A tyrosine projects from a leucine-rich helix on the target, a TNase-like domain-containing protein from Bacteroidota, and marks the site for an 83-residue minibinder. Every structure and outcome here is computed, and no affinity has been measured.

Target sequence: MQYNAKAPYVVETHWQIDEVLDGDSIIICNQFTRMKKEIRLYGLDAPEVKLNRKMIEDEEKSHLPAHYLLQLGLKSLYFVLSVAPPKTPVTIITEQDNYYDYWNRQLGYVILPGGECLNDLLLINGYAKAVQQYYCGRLAEFQKLNRQAQLNRVGLYRDVKVF

Starting binder: SRARLRRSLIQLAEEAERHGNPTVVAAAQMLLEMLDAGLISERWVRRILTSLAQDPEAFPIMAHVDWDPEDMEEFEEAYERAR

Computed backbone of the complex, before any changes:
């Protein structure tokens, strides 16, 4: 396990994927209470699938048209759906001292039934980039995974050098 | 209505190919695949399409597709708001 056992983590079991919104945000549903909440993945950023201020900023910085950025976002969304489709059971790990983002979404690492972390899978396979905005204890490790995916031209990096 | 949305996505891919926009072709095909696999809801597909409608290069292509009238109205409103 890559997490410090003595760190103040909150570990939540008995949740399942309800809906995947894009490559870095999911809605999960509690298997017993049926309560739903949104999880924003720690330490990474995927291209948007909805027009919002972030996509407008990305279009301006990248000089890529919005429909091209949307296509990249759909590839990340599709990847997440391929490994974590609706009803997949998940465990959420959240750093107690870094629980919510600016928009009051719970931040998290999403652990899949095989023990793999969705955050890692996205970075390893090149469907998200590591970013400090969604800081987490594993950010340095995430940056290494991101750099390796870029060098190996995997995932979205088959189509673009940066996104 | 699922059948209608499917036909409209197929038309979108065809219109995008006719307009020489392989990016919109790919988007339509991915949405169709996810919808057919039961991985994404019709509601979320429509929200993503509404986002696509805000792109001035994609909207003219979408305008040639025979969408459900309520969807087309939403796409037109999204396009006008983005201008």
């Amino acid at each position: 396990m890559q997490y410090n056992a003595k760190a103040p983590y909150v570990v939540e079991t008995h949740w399942q994927i309800d809906e995947v919104l894009d490559g870095d945000s999911i809605i999960i549903c509690n298997q017993f209470t049926r309560m739903k909440k949104e999880i924003r993945l720690y330490g990474l950023d995927a291209p948007e699938v909805k027009l919002n201020r972030k996509m407008i900023e990305d279009e301006e910085k990248s000089h890529l048209p919005a429909h091209y950025l949307l296509q990249l976002g759909l590839k990340s969304l599709y990847f997440v759906l391929s490994v974590a489709p609706p009803k997949t059971p998940v465990t959420i790990i959240t750093e107690q001292d870094n629980y919510y983002d600016y928009w009051n979404r719970q931040l998290g690492y999403v652990i899949l039934p095989g023990g793999e972390c969705l955050n890692d899978l996205l970075l390893i396979n090149g469907y998200a980039k590591a970013v400090q905005q969604y800081y987490c204890g594993r950010l340095a490790e995430f940056q290494k995974l991101n750099r390796q995916a870029q060098l190996n031209r995997v995932g979205l990096y088959r189509d673009v050098k940066v996104f | 209505s699922r059948a209608r949305l499917r036909r409209s996505l197929i038309q979108l891919a065809e219109e995008a190919e006719r307009h020489g926009n392989p990016t919109v072709v790919a988007a339509a095909q991915m949405l169709l695949e996810m919808l057919d696999a039961g991985l994404i809801s019709e509601r979320w597909v429509r929200r993503i399409l509404t986002s696509l409608a805000q792109d001035p290069e994609a909207f003219p292509i979408m305008a040639h597709v025979d969408w459900d009238p309520e969807d087309m109205e939403e796409f037109e409103e999204a396009y006008e708001r983005a201008r």

In the starting model, the binder's second helix runs along the target helix from His67 to Leu81, passing that tyrosine, Tyr78. Its third helix reaches the target's Val49 to Leu51 loop and a strand at Leu21. Each candidate mutates the baseline, the best binder so far.

Is the candidate with Met34 to Ala and Glu57 to Gln predicted to bind worse than the baseline? Yes, far worse. Met34 lies against target Leu77, Tyr78 and Leu81, while Glu57 only grazes His67. The candidate cannot be placed reliably, but alanine probably leaves that hydrophobic patch uncovered.

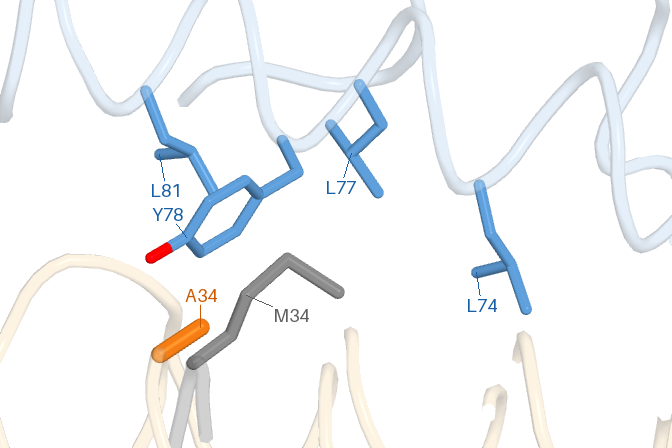
Met34 to Ala, with the old side chain gray, the new one orange, and target Leu74, Leu77, Tyr78 and Leu81 blue. Throughout, dashed lines are the polar contacts of just the one model drawn; the text follows the consensus of the predictions, so the two can differ.

Would a candidate with Asn21 to His and Met30 to Ser outcompete the baseline? No, it is predicted to lose. Loop residue Asn21 has no stable partner, whereas Met30 covers target Leu74, Lys75 and Tyr78. The new pose is uncertain, though a small polar serine seems ill suited to that surface.

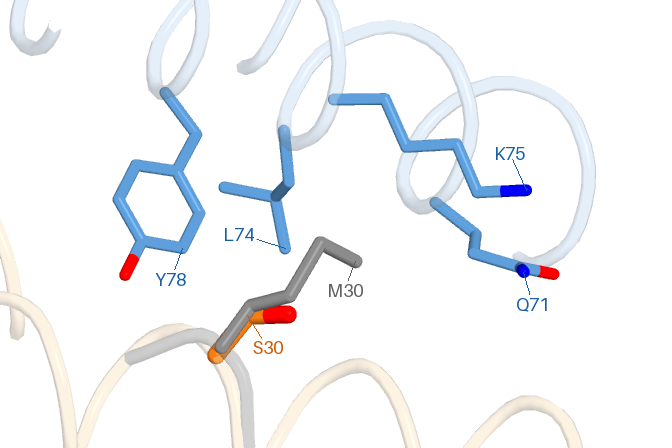
Met30 to Ser beside target Leu74, Lys75 and Tyr78.

In predicted binding, is Met30 to Tyr with Leu39 to Ile an improvement or a regression? A large regression. Leu39, in the loop after the second helix, originally touches target Leu81. No dependable pose emerges, so either the rigid ring or the altered branching could be responsible.

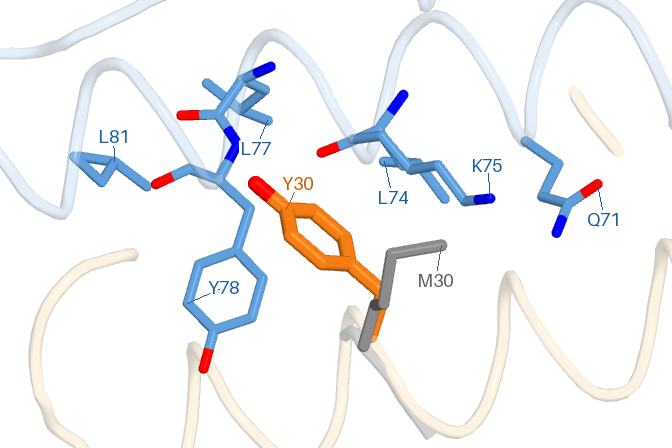
Met30 to Tyr, overlaid on the baseline pose, near target Leu74, Lys75 and Tyr78.

How does Met30 to Ile with Met34 to Ile stack up against the baseline? Far behind in predicted binding. The methionines flank target Tyr78. Isoleucine is also hydrophobic but shorter and branched, so reach and flexibility may matter, although there is no trustworthy pose to confirm it.

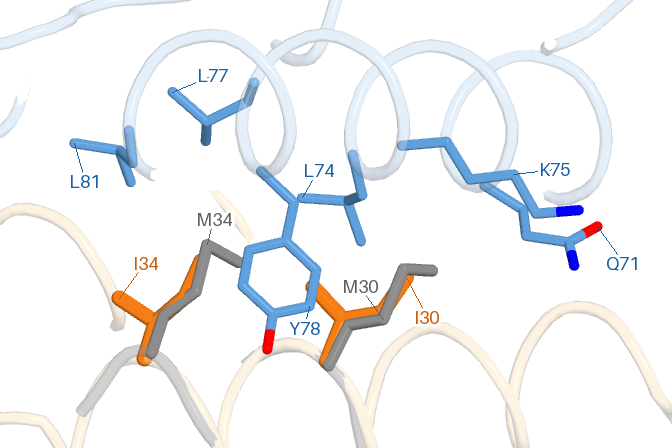
Met30 to Ile and Met34 to Ile, overlaid on the baseline pose, near target Leu74, Tyr78 and Leu81.

Suppose Thr23 to Leu and Asp55 to Gln were present. Would the binder be poorer? Yes, it is predicted to be much poorer. Thr23 meets target His67 and Gln71, and loop residue Asp55 hydrogen-bonds to the backbone and side chain of His67. A longer, neutral glutamine might spoil that geometry, but the candidate's placement is unresolved.

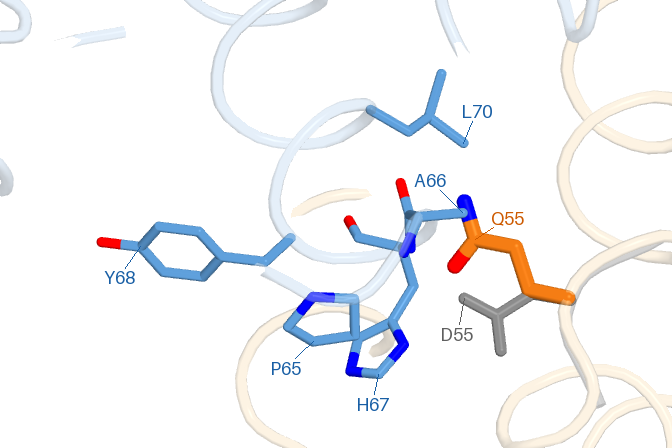
Asp55 to Gln, overlaid on the baseline pose, near target Ala66, His67 and Tyr68.

Is the Ala27 to Ile candidate predicted to bind worse than the baseline? No, far better. In the second helix, alanine scarcely reaches target Leu74, while isoleucine contacts His67, Leu70, Gln71 and Leu74, apparently filling a gap. Binder Thr23 also gains a hydrogen bond to Gln71. This becomes the baseline.

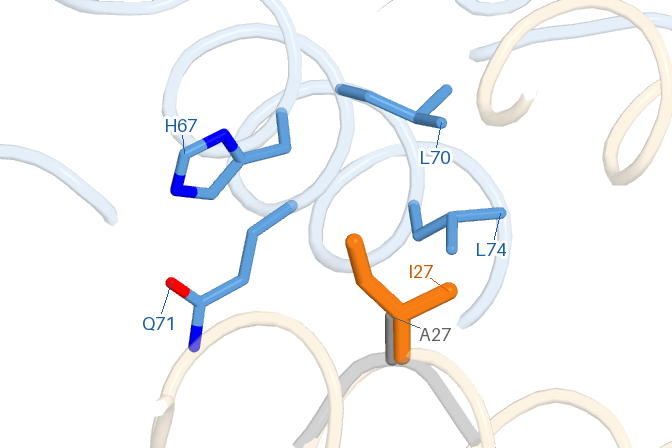
Ala27 to Ile among target His67, Leu70, Gln71 and Leu74.

Would a candidate with Ala37 to Lys and Trp44 to Gln outcompete the baseline? Yes, it is expected to. Lys37 hydrogen-bonds to target Tyr78, where alanine had no lasting contact. In the third helix, Trp44 touched target Lys50 and bonded to the Leu21 backbone; Gln44 instead meets Glu19 and bonds to the Val20 backbone.

Binder Arg47, previously near the like-charged target Lys50, gains a salt bridge with Glu19. Binder Glu33 and Leu39 settle against Tyr78, though Met34 leaves Leu81. Either mutation may drive the gain, and both are carried forward.

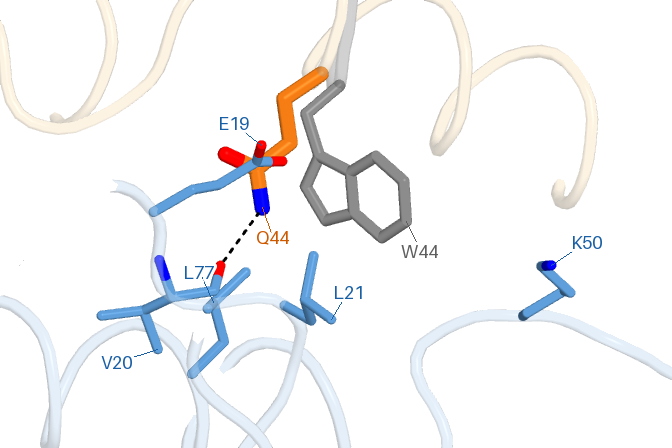
Trp44 to Gln beside target Glu19, Val20, Leu21 and Lys50.

In predicted binding, is Met34 to Ala with Arg83 to Phe an improvement or a regression? A large regression. Terminal position 83 makes no steady contact either way. Ala34 still touches target Tyr78, but binder Glu33 loses its packing there, and Lys37 and Thr23 lose their hydrogen bonds. Methionine may help seat the whole helix.

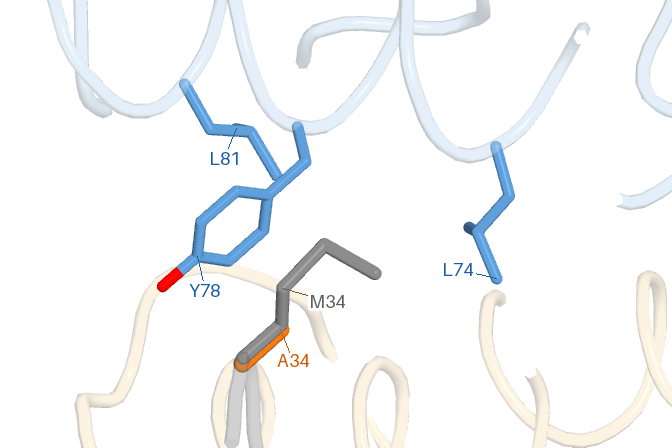
Met34 to Ala facing target Leu74, Tyr78 and Leu81.

How does Ala26 to Leu with Leu52 to Phe stack up against the baseline? Behind it in predicted binding. Leu26 adds contact with target Gln71, and Phe52 keeps leucine's partners, His67 and Leu70. However, binder Ile48 loses Leu70 and Thr23 loses its hydrogen bond, suggesting that the added bulk displaces neighbors.

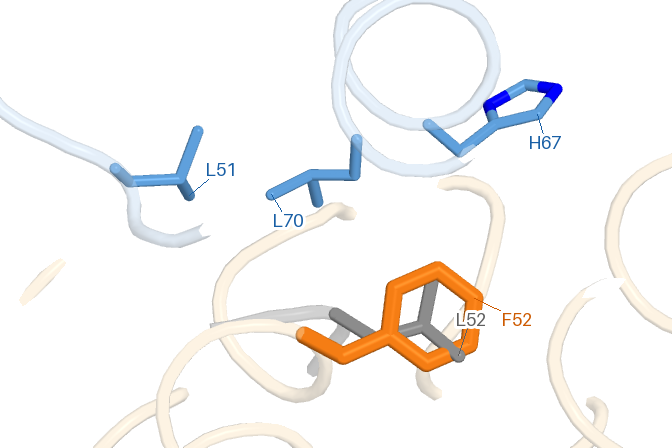
Leu52 to Phe near target Leu51, His67 and Leu70.

Suppose Leu39 to Met and Arg47 to Glu were present. Would the binder be poorer? Yes, according to the prediction. Met39 retains target Tyr78 and Leu81, while the charge reversal trades a salt bridge with Glu19 for one with Lys50. Binder Thr23 loses its hydrogen bond, but these contacts offer no clear explanation.

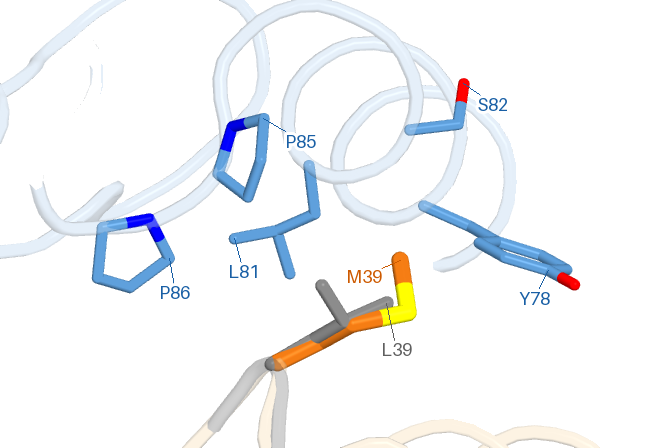
Leu39 to Met beside target Tyr78, Leu81 and Pro85.

Is the candidate with Thr23 to Met and Leu39 to Asp predicted to bind worse than the baseline? Yes, far worse. Position 23 gives up target His67, Tyr68 and Gln71 for Lys75. Position 39 leaves Tyr78 and Leu81 and merely brushes Pro86 and Lys87, plausibly because a carboxylate suits that hydrophobic patch poorly.

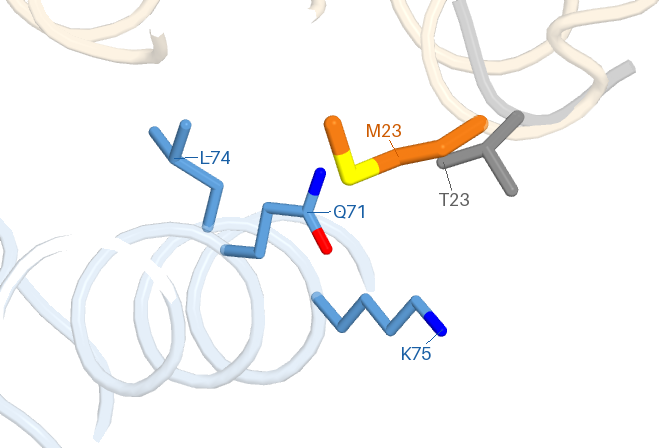
Thr23 to Met, with the old binder overlaid on the new pose, near target Gln71, Leu74 and Lys75.

Would a candidate with Glu33 to Tyr and Ser51 to Tyr outcompete the baseline? No, it is predicted to lose heavily. Ser51 touches only target Lys50, and Tyr51 adds Val49, Leu51, Met55 and Leu70. Yet Tyr33 meets target Tyr78 without glutamate's hydrogen bond, and binder Lys37 and Thr23 lose theirs. Wider contact apparently fails to compensate.

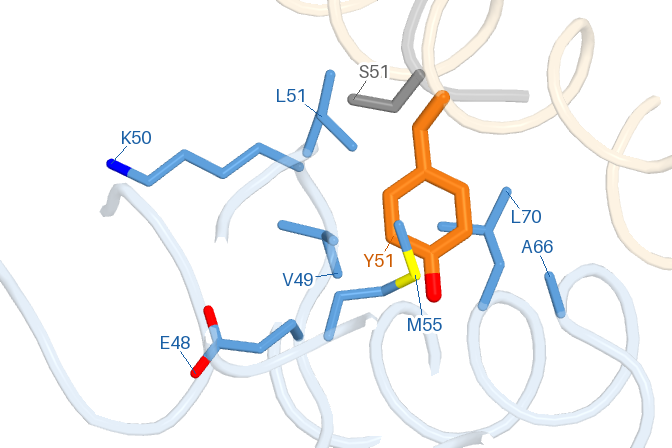
Ser51 to Tyr among target Val49, Lys50, Leu51, Met55 and Leu70.

In predicted binding, is Ile40 to Val with Leu52 to Trp an improvement or a regression? A regression. Loop position 40 skims target Leu81 either way. Trp52 keeps target Leu70, leaves His67, reaches Leu51 and Leu74, and bonds to the Val49 backbone. The binder shifts, perhaps to accommodate the ring, and its Ile48 trades Leu70 and Leu74 for Val49.

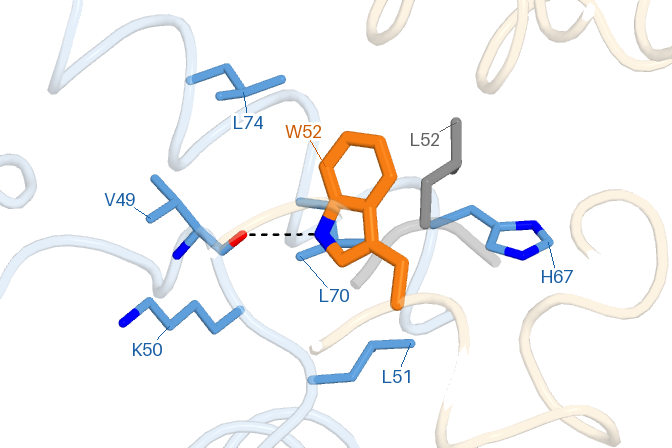
Leu52 to Trp near target Val49, Leu51, Leu70 and Leu74.

How does Glu33 to Asp with Glu57 to Asp stack up against the baseline? Far behind in predicted binding. Asp57 still touches target His67. Asp33 keeps the hydrogen bond to target Tyr78, but neither it nor binder Leu39 rests against that residue any longer, and Thr23 loses its bond. Length seems to matter even when charge is conserved.

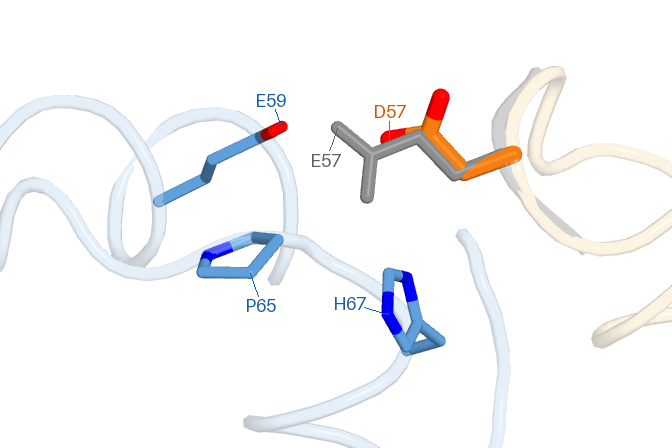
Glu57 to Asp beside target Glu59, Pro65 and His67.

Suppose Ile27 to Asn and Ser51 to Thr were present. Would the binder be poorer? No, it is predicted to be better. Asn27 gives up target Leu70, keeps Gln71 and Leu74, and hydrogen-bonds to the His67 backbone. Thr51 keeps target Lys50, adds Leu51 and bonds to the Val49 backbone, while binder Met34 regains Leu77.

These backbone bonds may repay the lost hydrophobic contact. Binder Thr23 loses its bond to Gln71 here too, so that loss alone is a weak explanation for earlier declines. Both mutations enter the baseline.

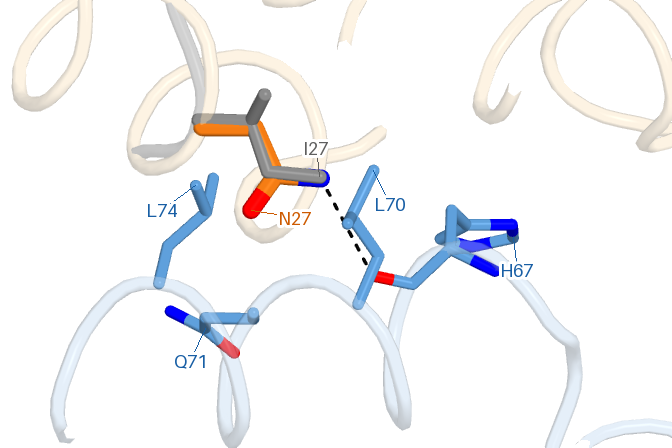
Ile27 to Asn among target His67, Leu70, Gln71 and Leu74.

Is the candidate with Leu31 to Tyr and Glu33 to Asp predicted to bind worse than the baseline? Yes, far worse. Tyr31 retains target Leu74, and Asp33 again bonds to Tyr78 without glutamate's packing. Binder Asn27 loses its backbone bond, Met30 loses Gln71 and Met34 loses Leu77. Despite added contacts elsewhere, the second helix appears less well seated.

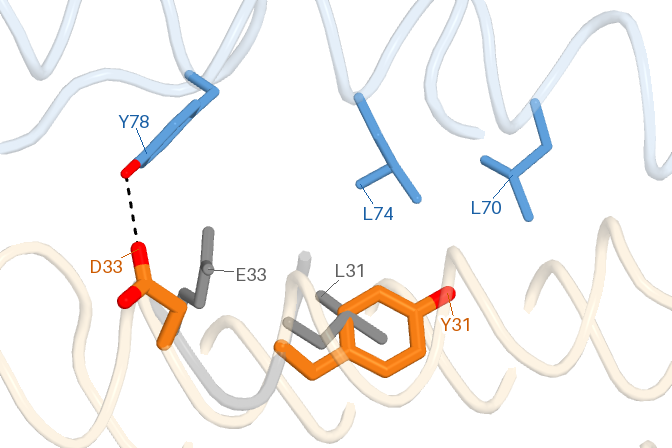
Leu31 to Tyr and Glu33 to Asp near target Leu70, Leu74 and Tyr78.

The best design overall carries Ala27 to Asn, Ala37 to Lys, Trp44 to Gln and Ser51 to Thr. It has a confidently modelled interface and is predicted to bind far better than the start.

Final binder: SRARLRRSLIQLAEEAERHGNPTVVANAQMLLEMLDKGLISERQVRRILTTLAQDPEAFPIMAHVDWDPEDMEEFEEAYERAR

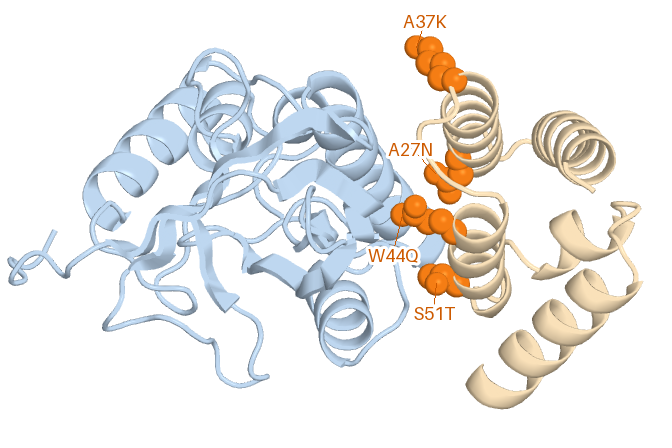
The final complex, with the target pale blue, the binder pale orange and side chains that differ from the start as orange spheres.

The predictions favor a binder that covers the target's Leu70, Leu74, Leu77, Tyr78 and Leu81 with nonaromatic hydrophobic side chains: methionines at 30 and 34, leucines at 31, 39 and 52, and isoleucine at 48. Position 27 benefits from more reach than alanine offers, whether from isoleucine or from asparagine accompanied by Thr51.

Around that core, they favor well-fitted polar groups. Binder Glu33 and Lys37 hold target Tyr78, Asp55 holds His67, Arg47 pairs with Glu19, and Gln44 and Thr51 bond to the target backbone.

Most mutations come in pairs, so individual blame remains tentative. Still, the predictions argue against replacing the methionines, shortening Glu33, putting an acid at 39 or 47, enlarging Thr23, or placing aromatic rings at 30, 31, 33, 51 or 52, even where a ring touches more of the target.